Engineer: The target is a bacterial DUF465 domain-containing protein, possibly just one domain of it. The site is largely helical, with some loop residues, and the binder is a nanobody.

Target: MQFLDETERIVAESLLSSDENFKKIYNEHIEIDKLLNKYSTKPFLTPEEQKAIKELKLKKLYGNDIMKKIVREKIAVK

Starting nanobody: QVQLQESGGGLVQAGGSLRLSCAASGSTFSINAVGWYRQAPGKEREFVAAISSSGRTGYADSVKGRFTISRDNAKNTVYLQMNSLKPEDTAVYYCAVLGPGSRGPDYWGQGTQVTVSS

In silico complex, binder last:
């Protein structure tokens, strides 16, 4: 999780083992990365594939933002 | 469901050391991150350090290099070794479980007073 700092990664590691909702968000993030990697190895991309890549990158950024928010809120004092 | 008890606080001169302990009862301690927080008089409670279930550690900038967090999961205990203490470290220190619950730490200890005299 390169988008998190050292302390944030500590909390994220714990939530992956103890919070099913956080785990679901993380797994979706991992699946997006797999799809993006698959496209990156293709010699040619159709216009539909180019659009799909753009949408996946946006979804990945959104997922990063959600995970970072959850972790920061877990660390914060109420 | 989880009870946390801090110990090891006291009065110490600047430059001195203290070791805090956080003993826990309950089934979720060993699988969760545990944090140390502190609250000085008139200030908001602030993050000090955290340790993951696997032993990864993280620190607030103000304590890096002086404080060391560790855990012994067999004893359900987390420690905070505080070296090179300064008057600004004076606070009530709390341990807390960072579990899957709502916003913020899920369980808090009652706190232990640390007073650093000049």
């Amino acid at each position: 999780m390169q988008f998190l700092d050292e302390t944030e990664r500590i909390v994220a590691e714990s939530l992956l083992s103890s919070d099913e909702n956080f785990k679901k968000i993380y797994n979706e993030h991992i699946e997006i990365d797999k799809l993006l990697n698959k496209y990156s190895t293709k010699p040619f991309l159709t216009p539909e594939e180019q659009k799909a890549i753009k949408e996946l990158k946006l979804k990945k950024l959104y997922g990063n933002d959600i995970m970072k928010k959850i972790v920061r809120e877990k660390i914060a004092v109420k | 469901q989880v009870q946390l008890q801090e110990s090891g606080g006291g009065l110490v001169q600047a430059g001195g050391s203290l070791r805090l302990s956080c003993a826990a009862s309950g089934s979720t301690f060993s699988i969760n991150a545990v944090g140390w927080y502190r609250q000085a008089p008139g200030k908001e409670r602030e993050f000090v350090a955290a340790i993951s279930s696997s032993g990864r550690t993280g620190y607030a900038d103000s304590v890096k290099g002086r404080f060391t967090i560790s855990r012994d999961n067999a004893k359900n205990t987390v420690y905070l070794q505080m070296n090179s203490l300064k008057p600004e470290d004076t606070a009530v220190y709390y341990c807390a479980v960072l579990g899957p619950g709502s916003r913020g730490p899920d369980y808090w200890g009652q706190g232990t007073q640390v007073t650093v005299s000049s």

Analyst: However plausible, all the structures and binding effects here are computed, not measured. Numbering is sequential along each chain, with no antibody scheme.

Engineer: Binder CDR3 residues G99 and G101 make backbone hydrogen bonds to target K74, and binder D106 forms a salt bridge with it. How should G99L, G101N and D106V rank against the start?

Analyst: Below it, with no reliable placement predicted. Losing flexible glycines and a charge partner may unsettle the loop around that lysine.

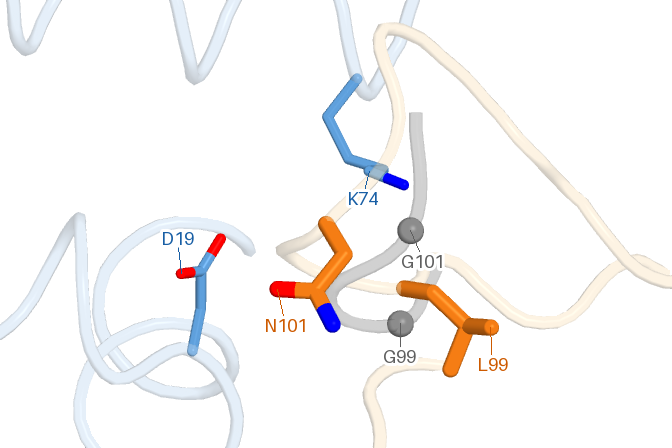
G101N and G99L overlaid on the earlier pose, with old side chains gray, new ones orange, and target D19 and K74 blue. Only one of the repeated predictions is pictured each time, with dashes for its possible hydrogen bonds; the description keeps to bonds found in a majority of the models.

Engineer: N32 in CDR1 grazes target S14 and S18. Is N32L likely to reinforce the interaction?

Analyst: Yes, greatly, in the prediction, making this the running best. Leucine also only grazes those serines, but binder S53 and S54 gain hydrogen bonds to target E13, suggesting an indirect effect on how the loops sit.

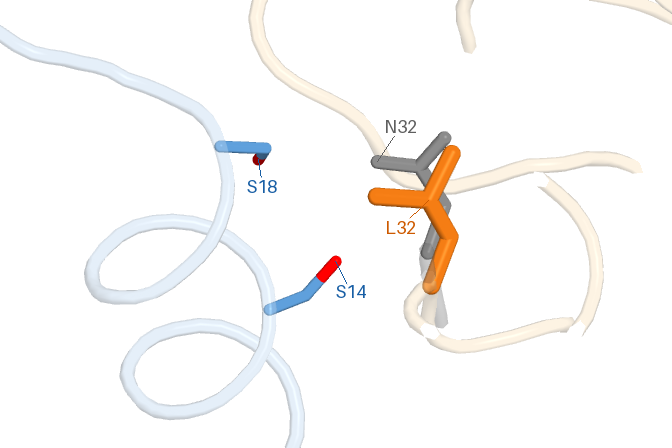
N32L beside target S14 and S18.

Engineer: Binder L32 skims target S14 and S18, R103 packs and pairs with target E73, and P105 brushes target K74 and A76. Should we expect improvement from L32N, R103S and P105G?

Analyst: No, expect a steep decline, with no dependable pose. Undoing the leucine probably contributes, and losing the salt bridge may too.

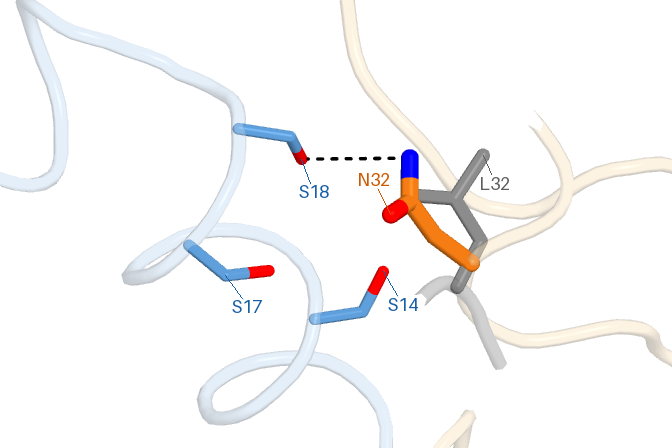
L32N with target S14, S17 and S18.

Engineer: The backbones of binder I31 and G101 bond to target S17 and K74 respectively, while R103 pairs with target E73. What do I31S, G101S and R103T do to affinity?

Analyst: They sharply reduce predicted affinity, and the placement becomes uncertain. Threonine cannot keep the salt bridge, but no single substitution can be blamed.

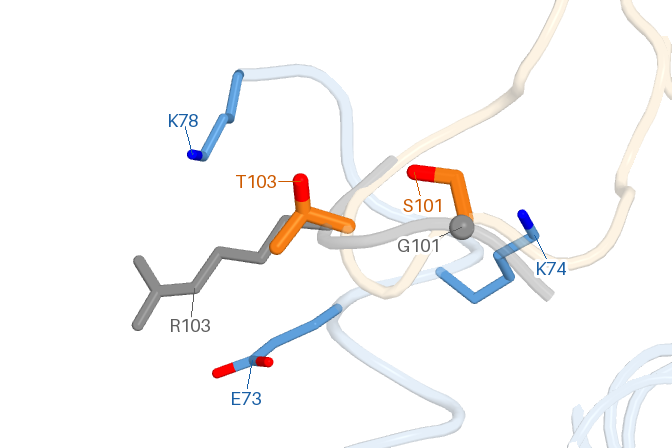
R103T and G101S near target E73, K74 and K78.

Engineer: G58 in CDR2 hardly reaches target T7 and I10. L98 in CDR3 rests against target K74 and has a backbone hydrogen bond with target S14. Where does G58S with L98Y rank?

Analyst: Above the running best in predicted binding, so both carry forward. Serine packs against target E6 and T7 and hydrogen-bonds to T7. Tyrosine keeps leucine's contacts and adds target V11. Fuller packing may outweigh the contacts lost between binder F47 and target I75, and binder R103 and target E73.

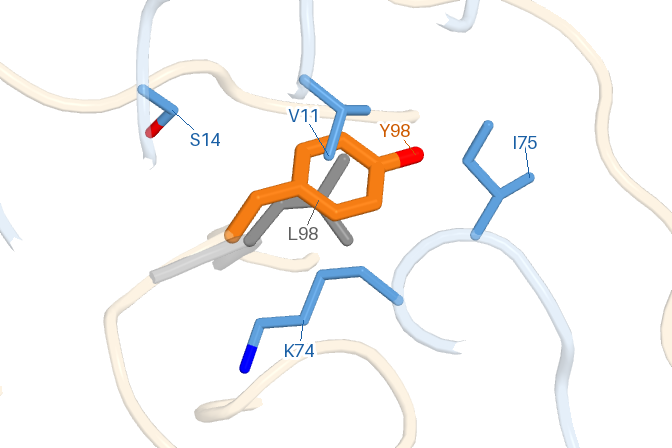
L98Y among target V11, S14, K74 and I75.

Engineer: Binder S54 hydrogen-bonds to target E13, T57 grazes target E6 and I10, and D106 pairs with target K74. Are S54R, T57H and D106N likely to reinforce binding?

Analyst: Yes, reinforcement is predicted, and all three are kept. Asparagine hydrogen-bonds to target K74, while arginine and histidine only brush their predecessors' partners. Binder G101 gains a backbone bond to target D19, but CDR2 loses bonds to target E13 and some packing on target I10. These contacts don't clearly explain the gain.

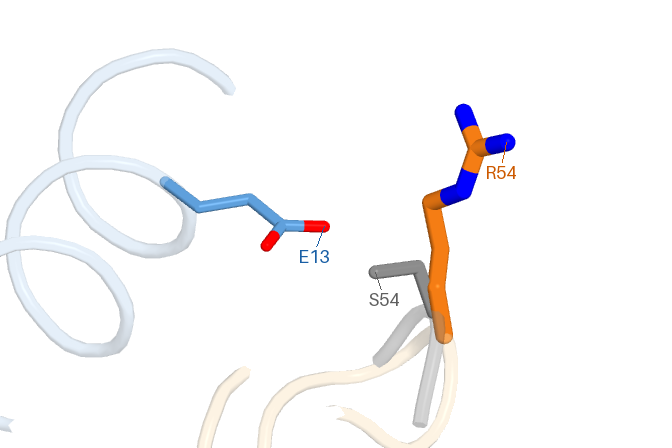
S54R beside target E13.

Engineer: Binder S53 now lacks a steady partner, and R56 forms a salt bridge with target E6, close to the like-charged target R9. Should S53E with R56K improve things?

Analyst: No, expect a large decline. Glutamate finds no partner, lysine grazes target P43, outside the site, and binder W108 loses target V77. That suggests a shifted pose, perhaps because the added acid is unwelcome near target E13.

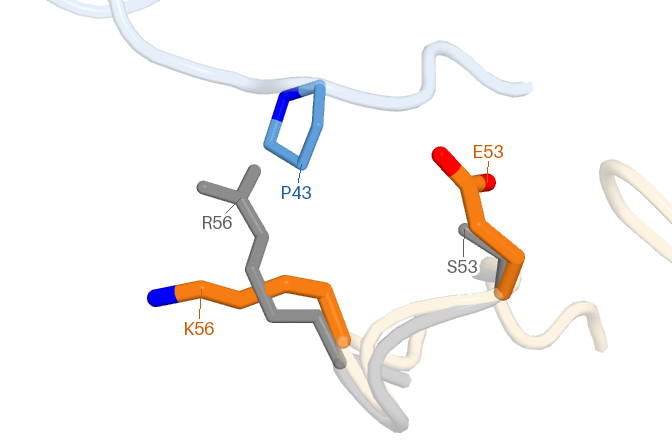
R56K and S53E with target P43, the old binder overlaid on the new pose.

Engineer: Binder A50 skims target I10, S53 is unengaged, and Y98 contacts target V11, S14 and K74. How do A50S, S53T and Y98F rank?

Analyst: Far below the running best, with no convincing complex predicted. Adding a hydroxyl at 50 or removing one at 98 might matter, but their effects aren't separated.

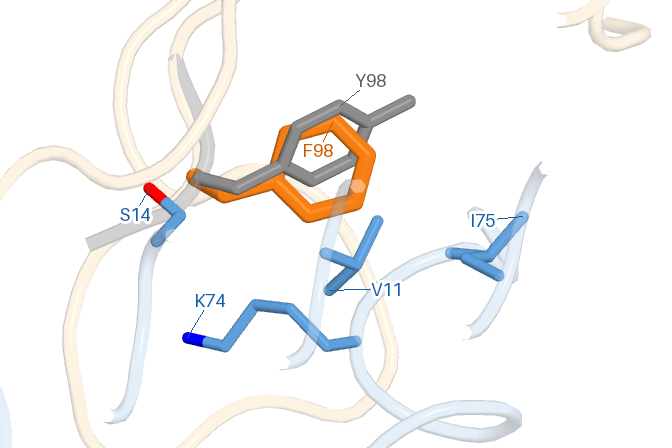
Y98F overlaid on the earlier pose, with target V11, S14, K74 and I75.

Engineer: Binder I31 has that backbone bond to target S17. Is I31N likely to strengthen the interaction?

Analyst: No, predicted binding stays about the same, and isoleucine remains. The bond survives, presumably because it doesn't need a particular side chain.

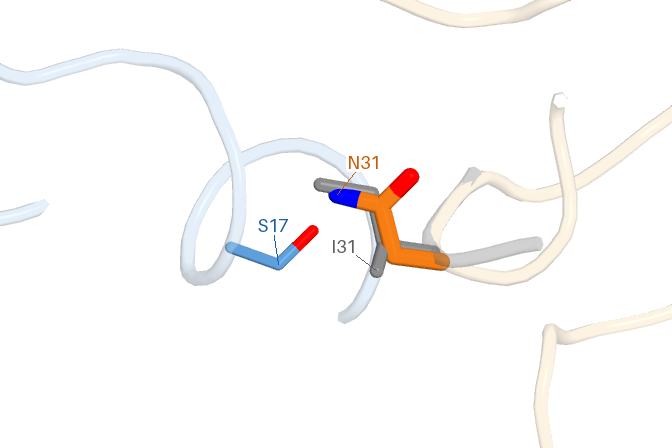
I31N beside target S17.

Engineer: Should we expect improvement from R56N, replacing the arginine that pairs with target E6 near target R9?

Analyst: No, expect no meaningful change, so arginine stays. Asparagine just brushes target I10 and E13. Losing an attraction and a repulsion together may cancel out.

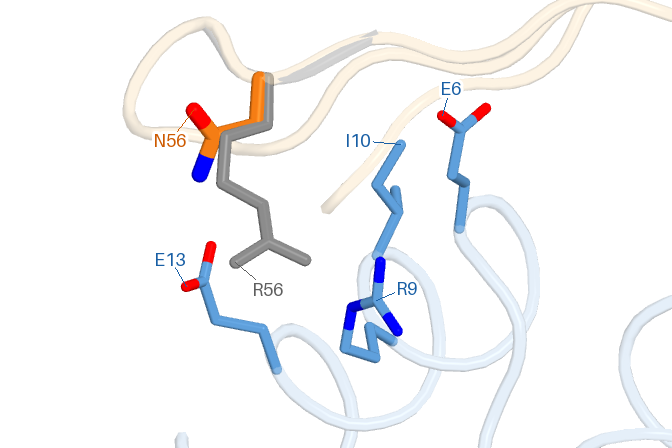
R56N with target E6, R9, I10 and E13.

Engineer: Binder A33 packs against target I10, Y98 against target V11 and K74, and both have backbone bonds with target S14. R103 leans on target E73. What do A33F, Y98F and R103E do to affinity?

Analyst: Computed affinity falls steeply, with no trustworthy pose. Phenylalanine at 33 may crowd the helix, and glutamate may repel target E73.

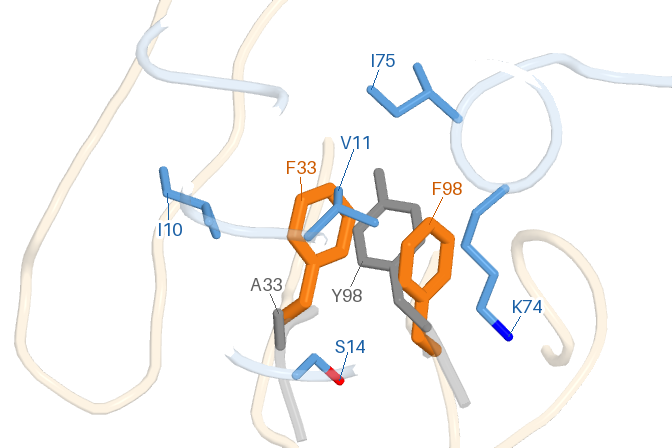
Y98F and A33F among target I10, V11, S14 and K74.

Engineer: Binder A50 lightly touches target I10, and S53 has no stable contact. Where does A50D with S53T rank?

Analyst: Far below the running best, by prediction, and without a settled placement. A charge beside hydrophobic target I10 could be costly, though S53T appears in both designs that change position 50.

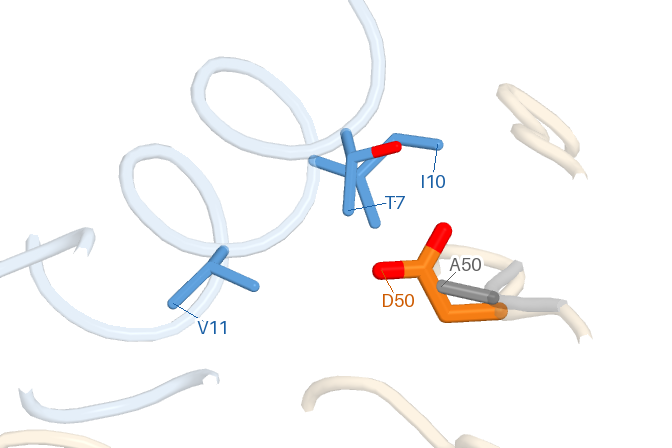
A50D overlaid on the earlier pose, near target T7, I10 and V11.

Engineer: Binder L32 skims target S14, S17 and S18, R56 pairs with target E6, and P100 rests on target S18 and D19. Are L32Y, R56N and P100V likely to reinforce binding?

Analyst: No, they are predicted to undermine it badly. Tyrosine packs against target S18, valine keeps proline's partners, and asparagine grazes target I10 and E13. Binder G101 loses its bond to target D19. Since R56N alone is neutral, bulk at 32 or an altered CDR3 shape is the likelier cause.

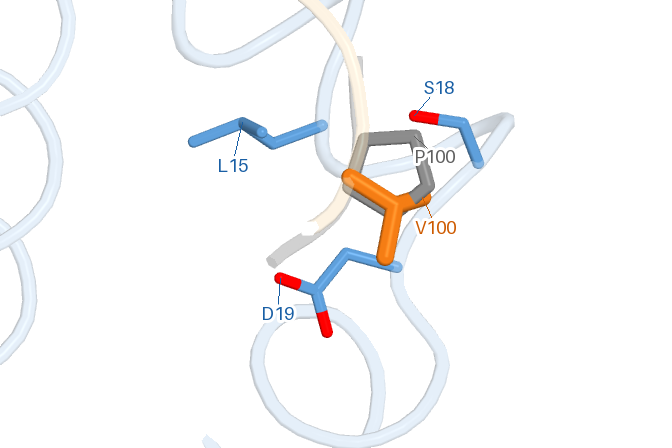
P100V with target L15, S18 and D19.

Engineer: Should S53I and Y98L help, replacing the unengaged serine and the tyrosine lying against target V11 and K74?

Analyst: No, expect a decline. Isoleucine grazes target E13 and S17, while leucine keeps target S14 and K74 but misses V11. That shorter reach may outweigh new CDR2 packing on target I10 and E13.

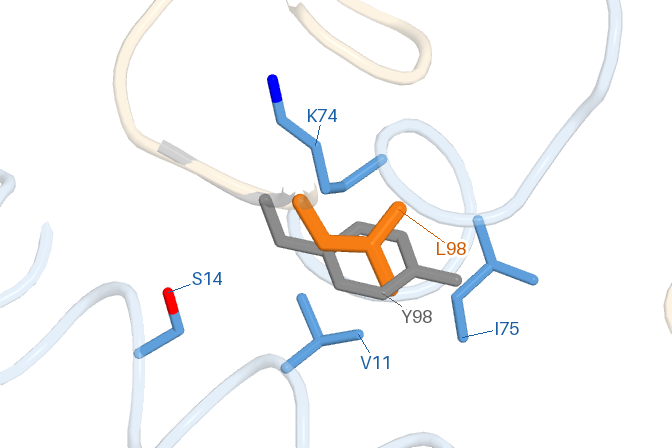
Y98L among target V11, S14, K74 and I75.

Engineer: Binder L32 brushes the target's serines, Y98 covers target V11 and K74, and G99 bonds to that lysine through its backbone. What do L32N, Y98L and G99P do to affinity?

Analyst: They greatly reduce modelled affinity, leaving the pose unresolved. Besides the two reversions, proline restricts the backbone and may distort CDR3.

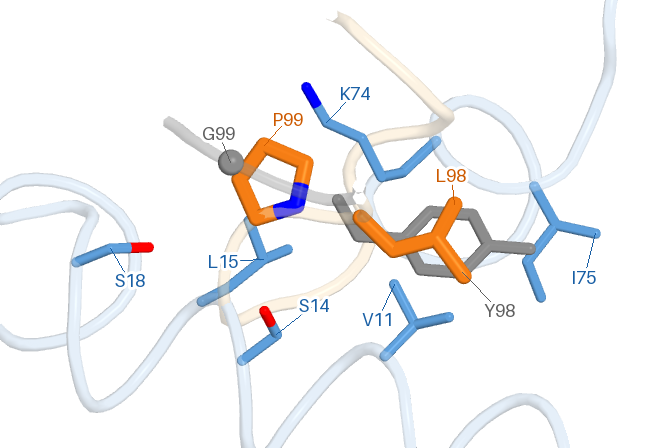
Y98L and G99P overlaid on the earlier pose, with target V11, S14, S18 and K74.

Engineer: Binder H57 grazes target E6 and I10, S58 packs against target E6 and bonds to T7, and Y98 contacts target V11, S14 and K74. How do H57T, S58G and Y98L rank?

Analyst: Below the running best in the prediction. Threonine makes similarly faint contacts, glycine gives up the bond to target T7, and leucine again misses target V11. Packing also shifts elsewhere, but the result supports binder S58 and Y98 as a useful pair.

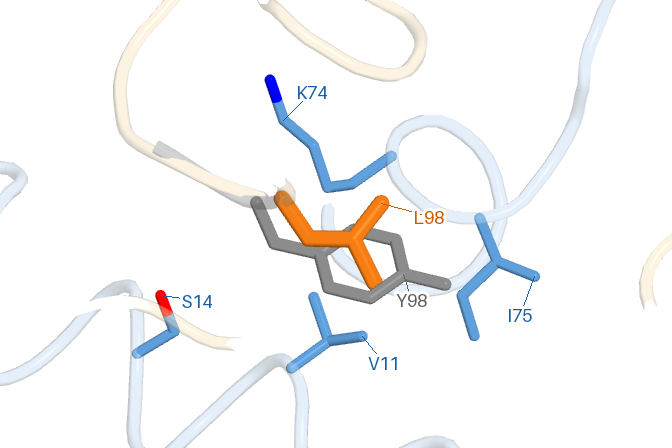
Y98L beside target V11, S14, K74 and I75.

Engineer: Which design is best overall?

Analyst: The one carrying N32L, S54R, T57H, G58S, L98Y and D106N. It is predicted to bind far better than the start, with moderate confidence in its interface.

Final nanobody: QVQLQESGGGLVQAGGSLRLSCAASGSTFSILAVGWYRQAPGKEREFVAAISSRGRHSYADSVKGRFTISRDNAKNTVYLQMNSLKPEDTAVYYCAVYGPGSRGPNYWGQGTQVTVSS

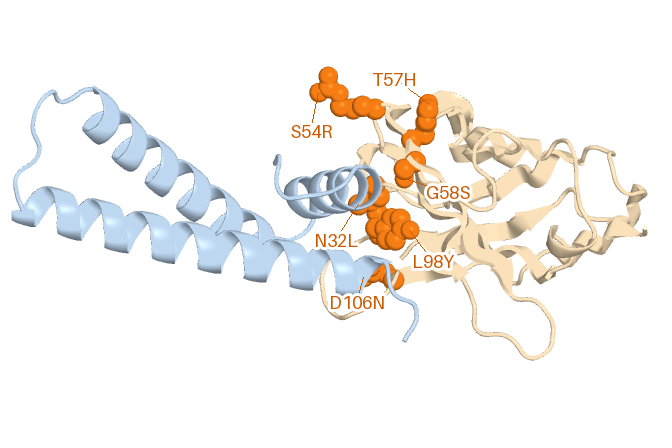
The final complex, target pale blue and binder pale orange, with side chains that differ from the start as orange spheres.

Engineer: What does this target want from a binder?

Analyst: The predictions favor leucine at binder position 32, the only substitution shown to help alone. They also favor a small hydrogen-bonding side chain at 58, against target T7, together with tyrosine at 98, spanning target V11 and K74. The CDR3 backbone holds target D19, E73 and K74, so its glycines and prolines seem worth keeping, while binder framework residues Y37, R45 and W108 pack around target V77.

Binder positions 31 and 56 tolerate asparagine, and 106 need not be charged. The warnings come from combined substitutions and are less certain: avoid aromatic bulk at binder 32 and 33, acids at 50, 53 and 103, and giving up Y98 or R103.